# Editing a minibinder against a YbaB/EbfC family protein

The starting design is a 65-residue minibinder with two helices joined by a loop. Both lie against helices of the target, a YbaB/EbfC family nucleoid-associated protein from Actinomycetes, forming a long, mostly hydrophobic interface with scattered polar contacts.

Target sequence: MATFETPFDLDRMLSESEQALRRLNEATAELESVVGEGQAADGTIRASVDQGGRLREITLDPRAMRNDSQTLGELVTAAVQVAQDDAAQQVQALLTSTLGDDIGNPLDLSTMQAQFQAAEDAFSRALAGHSDNLDRLGRDR

Starting design: SSIIFIIILNLISKEAKKIAELFEKLAEDGKESDKLFKRVKKVFKEIFSFFSRVKKKILKSIKNS

This is the structural model for those sequences.
Amino acid sequence: MATFETPFDLDRMLSESEQALRRLNEATAELESVVGEGQAADGTIRASVDQGGRLREITLDPRAMRNDSQTLGELVTAAVQVAQDDAAQQVQALLTSTLGDDIGNPLDLSTMQAQFQAAEDAFSRALAGHSDNLDRLGRDR
Amino acid sequence: SSIIFIIILNLISKEAKKIAELFEKLAEDGKESDKLFKRVKKVFKEIFSFFSRVKKKILKSIKNS
């Protein structure tokens, strides 16, 4: 039968939630390790950034110093922008492959705050109800 | 700097809501057992710990930017 109204349904949903949380934890670790890389001037200028696009390192080959200062600045800027695009592409791939496709509007901070508050409130109510049940059972003993 | 971690917090919050509402419904119906209650409590503890860790990473990322 397709309809089960038993504790097994809760166990199955808890197991699915545990699996989803493991996937999210793994994605968090992988996202922290993203490094975007970019280059300019035939690889004589290289840049790296983190997953948020924050600059990590710029590397200049001595041949890069043959450029005048304005050209060098433009080339470094280009290398950084390529690195930022690379990091963004890696992040997008991780989100697509790891977190699935049923996200909705994940950047809605007010909805996120309301959802977590509702979960805390619902858990508190369930905890109180369980305690009342235990008290009634203990009195019968 | 970490829009990505905000997305993860949103997903954690959705999972927390699903579990809390299911447990509350079963508690209202009187179908909960002490074993299931302990398992749900453990899962919520893990959710709160995970949420706290990701929130800390977001705050650290803002501070370093």

Every structure and outcome here is computed, and none has been confirmed by experiment. Each candidate is made from the reference, the best design so far, and compared with it. Target residues are labelled as such; all others belong to the binder.

## 1. Glu32 to Asp, Lys57 to Gln

Loop residue Glu32 hydrogen-bonds to target His130, while Lys57, in the second helix, forms a salt bridge with target Glu32. How does this candidate stack up against the reference on binding?

Prediction: Behind it. No reliable pose emerges, so the new contacts are unknown. Asp has less reach and Gln lacks a charge; either could be responsible.

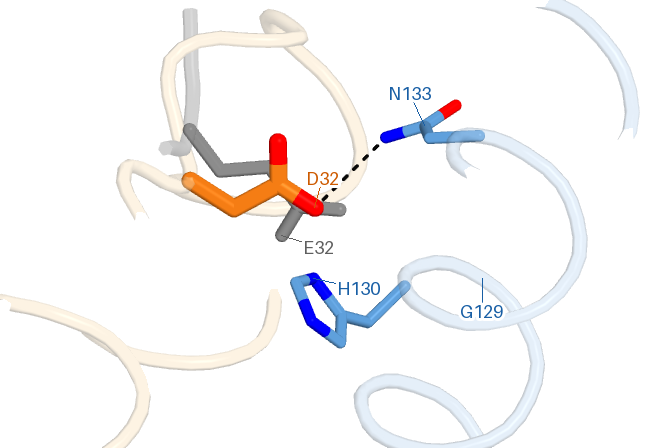
Glu32 to Asp, with the old side chain gray, the new one orange, and target Gly129, His130 and Asn133 blue. The close-ups each come from a single predicted structure, whose polar contacts are dashed; a bond that most other predictions lack is treated as absent in the text.

## 2. Ser13 to Ala

Ser13, in the first helix, rests against target Phe116. Would this edit count as affinity-maturing?

Prediction: No, modelled affinity stays flat, and Ser remains. Ala keeps the Phe116 contact, suggesting that the hydroxyl adds little in this reference.

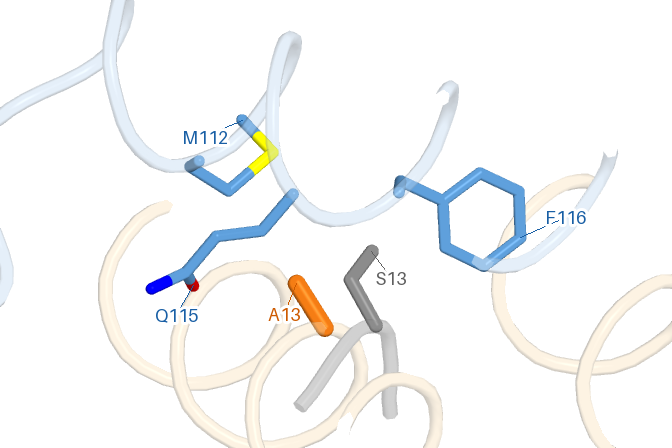
Ser13 to Ala beside target Met112, Gln115 and Phe116.

## 3. Phe50 to Leu

Phe50, in the second helix, lies against target Leu24 and Asn25. If built, would this candidate beat the reference at binding?

Prediction: Most likely, yes, and it becomes the reference. Leu keeps both contacts and adds target Thr28, while Arg53 gains a salt bridge to target Glu32. Although some first-helix contacts disappear, the smaller branched side chain may fit this helical surface better than a ring.

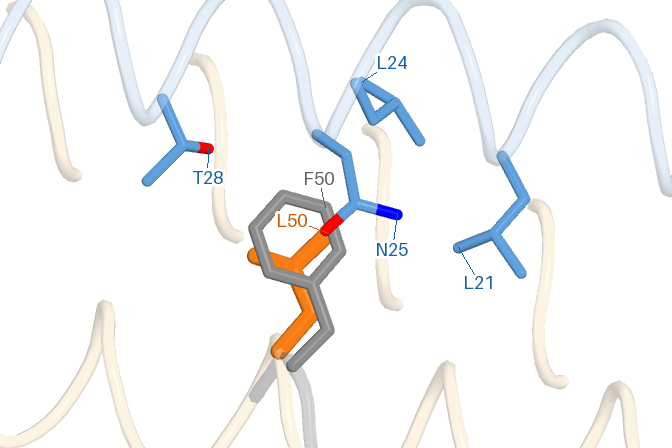
Phe50 to Leu beside target Leu24, Asn25 and Thr28.

## 4. Asn10 to Leu

Asn10, in the first helix, touches target Pro106 and Met112. How does this candidate compare on binding?

Prediction: It trails the reference. Leu keeps Met112 but loses Pro106. A polar amide may suit the edge of this target loop better than a hydrocarbon.

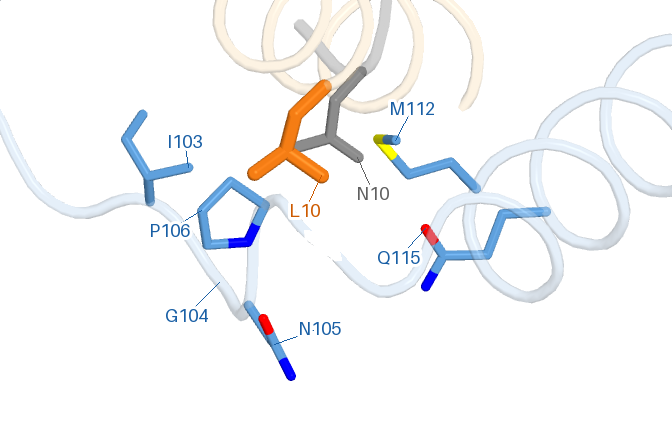
Asn10 to Leu near target Pro106 and Met112.

## 5. Ile7 to Met, Glu15 to Tyr

In the first helix, Ile7 meets target Ile103 and Pro106, while Glu15 hydrogen-bonds to target Ser17 and touches target Ala20. Would these edits mature affinity?

Prediction: No, expected affinity erodes sharply. The binder cannot be placed with confidence. Flexible Met may pack less firmly, or bulky Tyr may disrupt the polar contact.

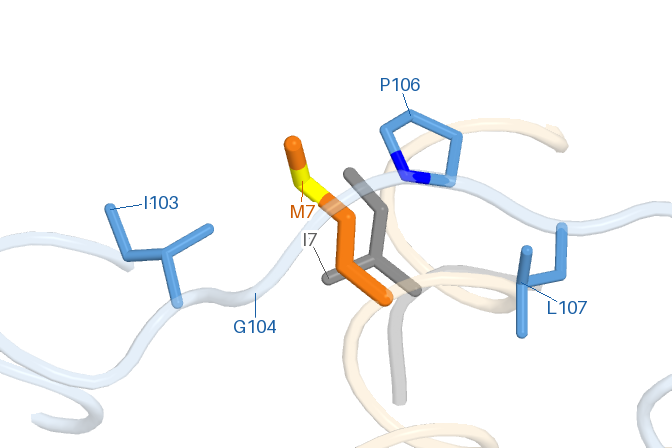
Ile7 to Met near target Ile103, Pro106 and Leu107.

## 6. Leu11 to Phe, Arg39 to Pro, Phe51 to Tyr

Leu11 touches target Leu24, Leu99 and Asp102. In the second helix, Arg39 forms salt bridges with target Asp11 and Glu18 and a hydrogen bond with target Ser15; Phe51 meets target Phe116. Would this candidate outbind the reference?

Prediction: Probably not; it falls short. Phe11 loses target Leu24, Pro39 only touches target Leu14, and Tyr51 keeps its partner. Losing Arg's polar contacts and putting proline in a helix are plausible causes, though neither is isolated.

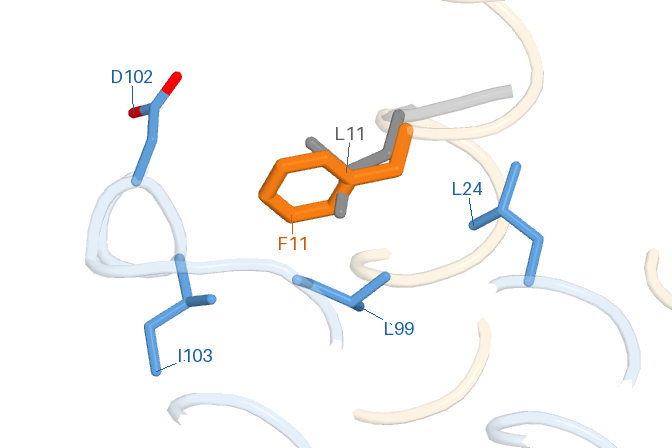
Leu11 to Phe near target Leu24, Leu99 and Asp102.

## 7. Lys14 to Ala, Arg39 to Lys

Lys14 grazes target Asp102, while Arg39 engages target Asp11, Leu14, Ser15 and Glu18. Where does this candidate stand on binding?

Prediction: Behind the reference. Ala14 brushes target Gln115, and Lys39 retains only target Leu14. Positive charge alone seems unable to replace Arg's broad hydrogen-bonding group, although Ala14 may share the blame.

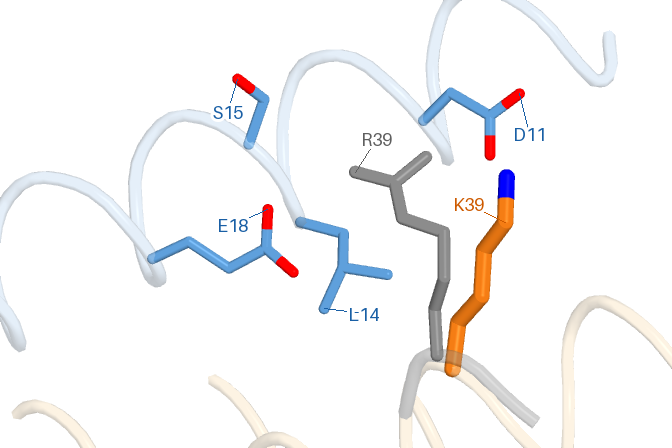
Arg39 to Lys beside target Asp11, Leu14, Ser15 and Glu18.

## 8. Leu36 to Lys, Leu50 to Asn

Leu36 lightly contacts target Leu10, Asp11 and Leu14; Leu50 sits against target Leu24, Asn25 and Thr28. Is this an affinity-maturing pair?

Prediction: No, computed affinity drops steeply, with no dependable pose. Both edits put polar groups beside target leucines, which probably weakens hydrophobic packing.

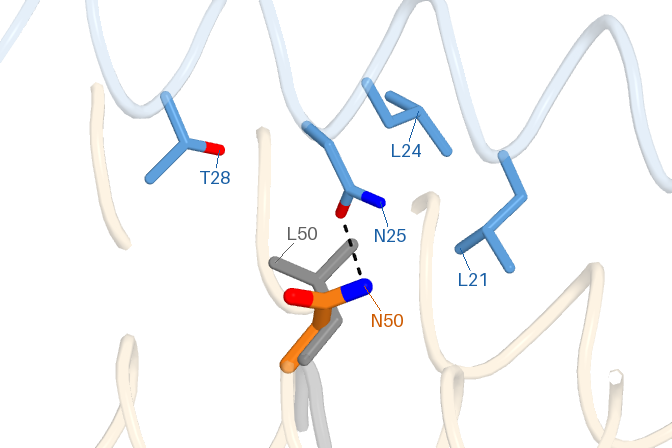
Leu50 to Asn beside target Leu24, Asn25 and Thr28.

## 9. Phe48 to Lys

Phe48, midway along the second helix, touches target Phe116 and Glu120. Once made, would this candidate bind better than the reference?

Prediction: Most likely, yes, and Lys48 is carried forward. It keeps both contacts and adds a salt bridge to Glu120. Lys probably suits this mixed patch because its carbon chain can lie against the ring while its tip pairs with the acid.

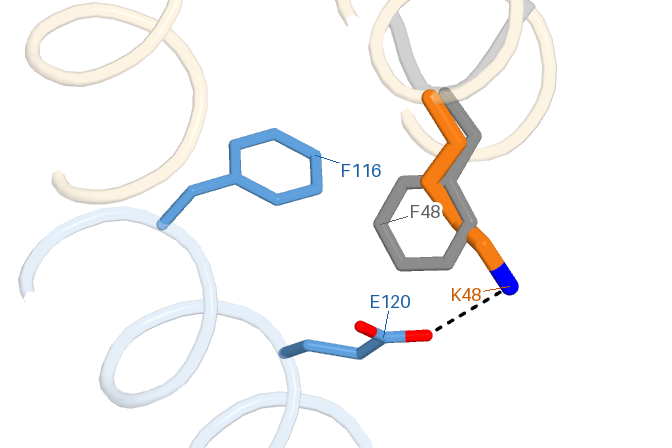
Phe48 to Lys beside target Phe116 and Glu120.

## 10. Glu24 to Gln

Glu24, late in the first helix, forms a salt bridge with target Arg125 and touches target Ala126. How does this candidate measure up on binding?

Prediction: Roughly level, so Glu stays. Gln loses the bridge and only skims Ala126, suggesting that this charge pair contributes little.

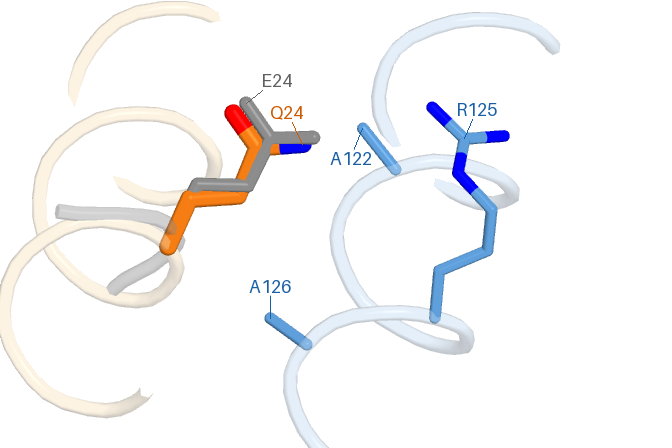
Glu24 to Gln near target Ala122, Arg125 and Ala126.

## 11. Ile4 to Val, Lys31 to His, Lys57 to Tyr

Ile4 nestles against target Leu31, Val91 and Leu95. Loop residue Lys31 has no lasting target partner, and Lys57 pairs with target Glu32. Would these edits improve affinity?

Prediction: No, modelled affinity holds steady, and the reference stands. Val4 keeps the same partners, His31 remains unengaged, and Tyr57 replaces the salt bridge with a hydrogen bond. Preserving similar contacts may explain the tie.

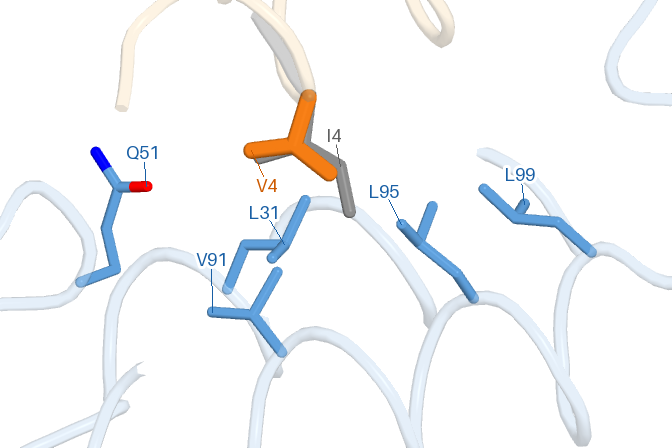
Ile4 to Val near target Leu31, Val91 and Leu95.

## 12. Glu15 to Pro, Val40 to Pro

Glu15 contacts target Ser17 and Ala20, while Val40 meets target Leu14 and Phe123. Assuming it were built, would this candidate beat the reference?

Prediction: Probably not; it falls far short. No trustworthy pose is found. Proline lacks the backbone hydrogen that helices rely on, so placing one in each likely distorts the binder.

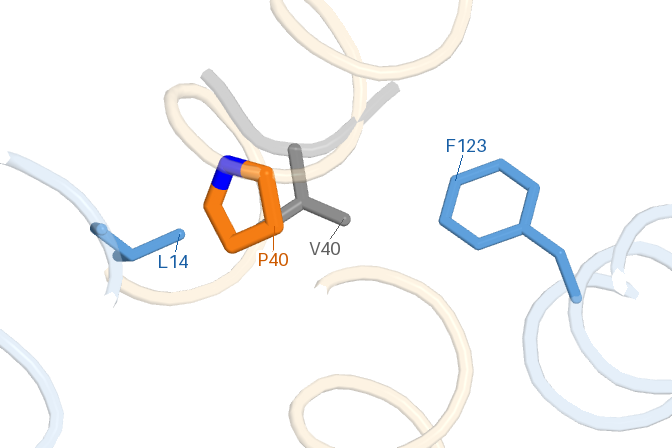
Val40 to Pro near target Leu14 and Phe123.

## 13. Ile4 to Ala, Lys31 to Arg, Phe51 to Tyr

Ile4 touches target Leu31, Val91 and Leu95, Lys31 has no regular partner, and Phe51 meets target Gln113 and Phe116. How does this candidate stack up on binding?

Prediction: Ahead, and all three edits are kept. Ala4 loses target Val91, Arg31 stays unengaged, and Tyr51 keeps target Phe116 while hydrogen-bonding to the backbone of target Met112. That bond may help, but Tyr51 also appears in the unsuccessful candidate 6, and its own effect is unresolved.

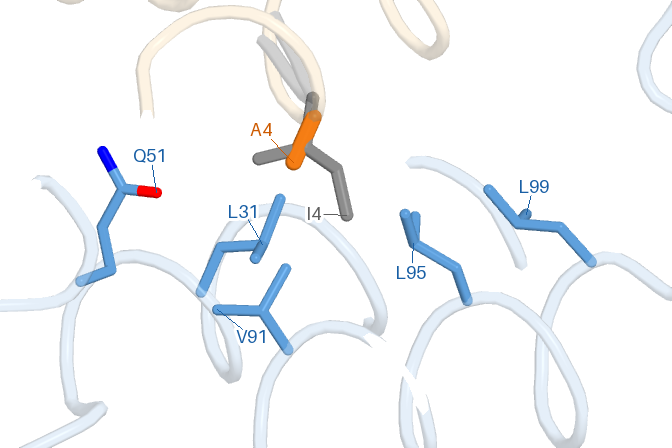
Ile4 to Ala near target Leu31, Val91 and Leu95.

## 14. Ile8 to Trp, Phe44 to Met

Ile8, in the first helix, contacts target Ala27 and Leu31; Phe44, in the second, contacts target Glu120 and Phe123. Would this pair count as affinity-maturing?

Prediction: No, expected affinity falls heavily. Trp8 additionally reaches target Thr28, Leu95 and Thr98, and Met44 keeps its partners, but Glu15 loses its hydrogen bond to target Ser17. The large indole may displace the helix, or Met may replace a ring poorly. Wider contact need not mean better fit.

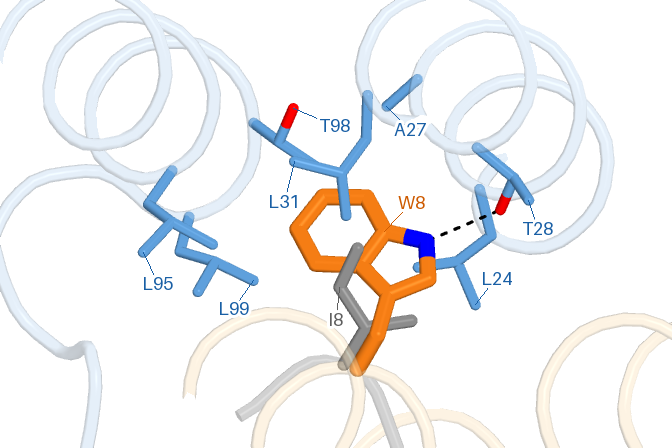
Ile8 to Trp among target Ala27, Thr28, Leu31, Leu95 and Thr98.

## 15. Leu9 to Gly, Ala27 to Thr

In the first helix, Leu9 leans on target Met112, while Ala27 grazes target Ala126 and Asn133. If made, would this candidate outbind the reference?

Prediction: Most likely, yes, and both edits carry forward. Gly9 scarcely reaches target Met112, but Ser13 now hydrogen-bonds to that residue's backbone, and Thr27 meets target His130. Removing bulk may let the helix settle closer, or Thr may supply the gain.

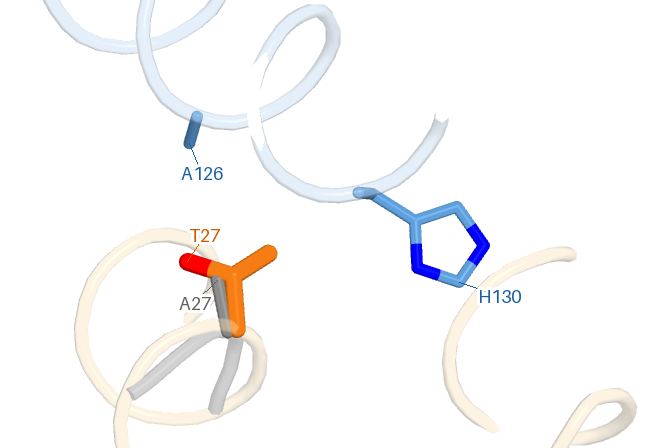
Ala27 to Thr beside target Ala126 and His130.

## 16. Ser1 to Leu, Glu46 to Phe, Tyr51 to Arg

Ser1 makes a backbone hydrogen bond to target Gln51, Glu46 brushes target Leu21, and Tyr51 lies against target Met112 and Phe116. How does this candidate compare on binding?

Prediction: Far behind the reference. Leu1 disengages, Phe46 settles against target Leu21 and Asn25, and Arg51 keeps only target Phe116. Putting a charge on that hydrophobic patch may be costly, though the other edits could contribute.

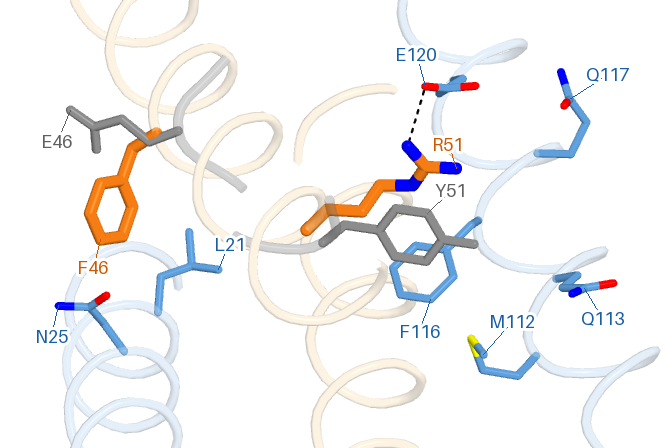
Tyr51 to Arg and Glu46 to Phe, with target Leu21, Asn25, Met112 and Phe116.

## 17. Ala16 to Leu, Lys48 to Thr

Both residues touch target Phe116, and Lys48 also forms a salt bridge with target Glu120. Would these edits mature affinity?

Prediction: No, computed affinity erodes. Leu16 adds target Ala119 and Glu120, but short, neutral Thr48 loses the bridge and hardly reaches either partner. That loss is a likely cause, although Leu16 may also crowd the interface.

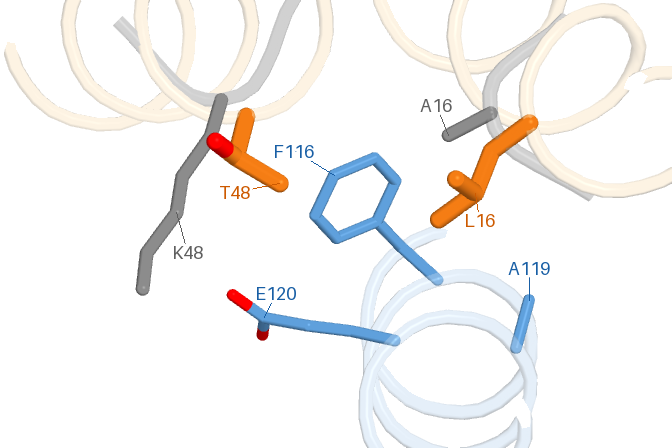
Ala16 to Leu and Lys48 to Thr, with target Phe116, Ala119 and Glu120.

## 18. Glu24 to Gln

In the current reference, Glu24 only skims target Ala122 and Ala126. Would this candidate, if built, bind better?

Prediction: Probably not; they would be even, and Glu remains. Gln just brushes Ala126, again suggesting a peripheral position.

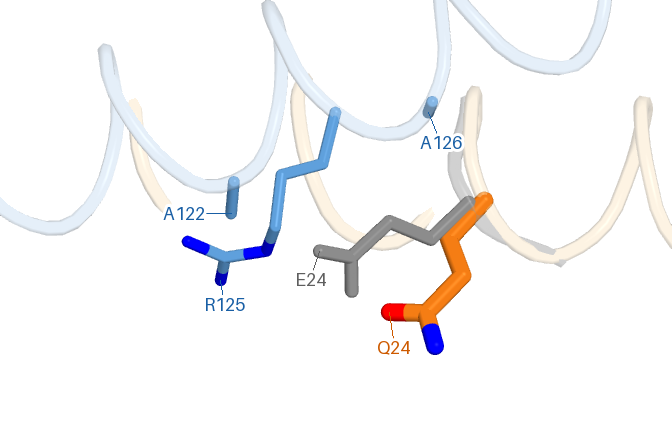
Glu24 to Gln beside target Ala122, Arg125 and Ala126.

## The resulting design

Candidate 15 is the overall best, with a confidently modelled interface and far better predicted binding than the start. It carries Ile4 to Ala, Leu9 to Gly, Ala27 to Thr, Lys31 to Arg, Phe48 to Lys, Phe50 to Leu and Phe51 to Tyr.

Final sequence: SSIAFIIIGNLISKEAKKIAELFEKLTEDGRESDKLFKRVKKVFKEIKSLYSRVKKKILKSIKNS

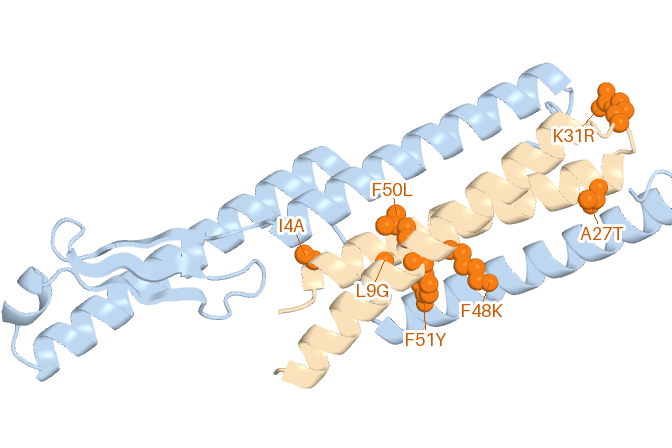
The final complex, with the target pale blue, the binder pale orange and side chains that differ from the start as orange spheres.

## What this target wants

The predictions favor two intact helices with a hydrophobic face. Ile7, Ile8 and Leu11 cover the patch around target Leu24, Leu31, Leu95 and Leu99, while Phe23, Val40 and Phe44 gather around target Phe123, and Tyr51 meets target Met112 and Phe116.

The clearest preferences come from single edits: Leu over Phe at position 50, against target Leu24, Asn25 and Thr28; Lys at 48, where it can reach target Glu120; and polar Asn over Leu at 10. Combined edits more tentatively favor Arg39 facing target Asp11 and Glu18, Glu15 beside target Ser17, small residues at 4 and 9, and Thr27 against target His130. Position 24 accepts Glu or Gln.

The predictions argue against helical prolines, bulky rings at 8 and 15, polar replacements for Leu36 and Leu50, and Arg at 51, although each of these warnings rests on edits made in combination.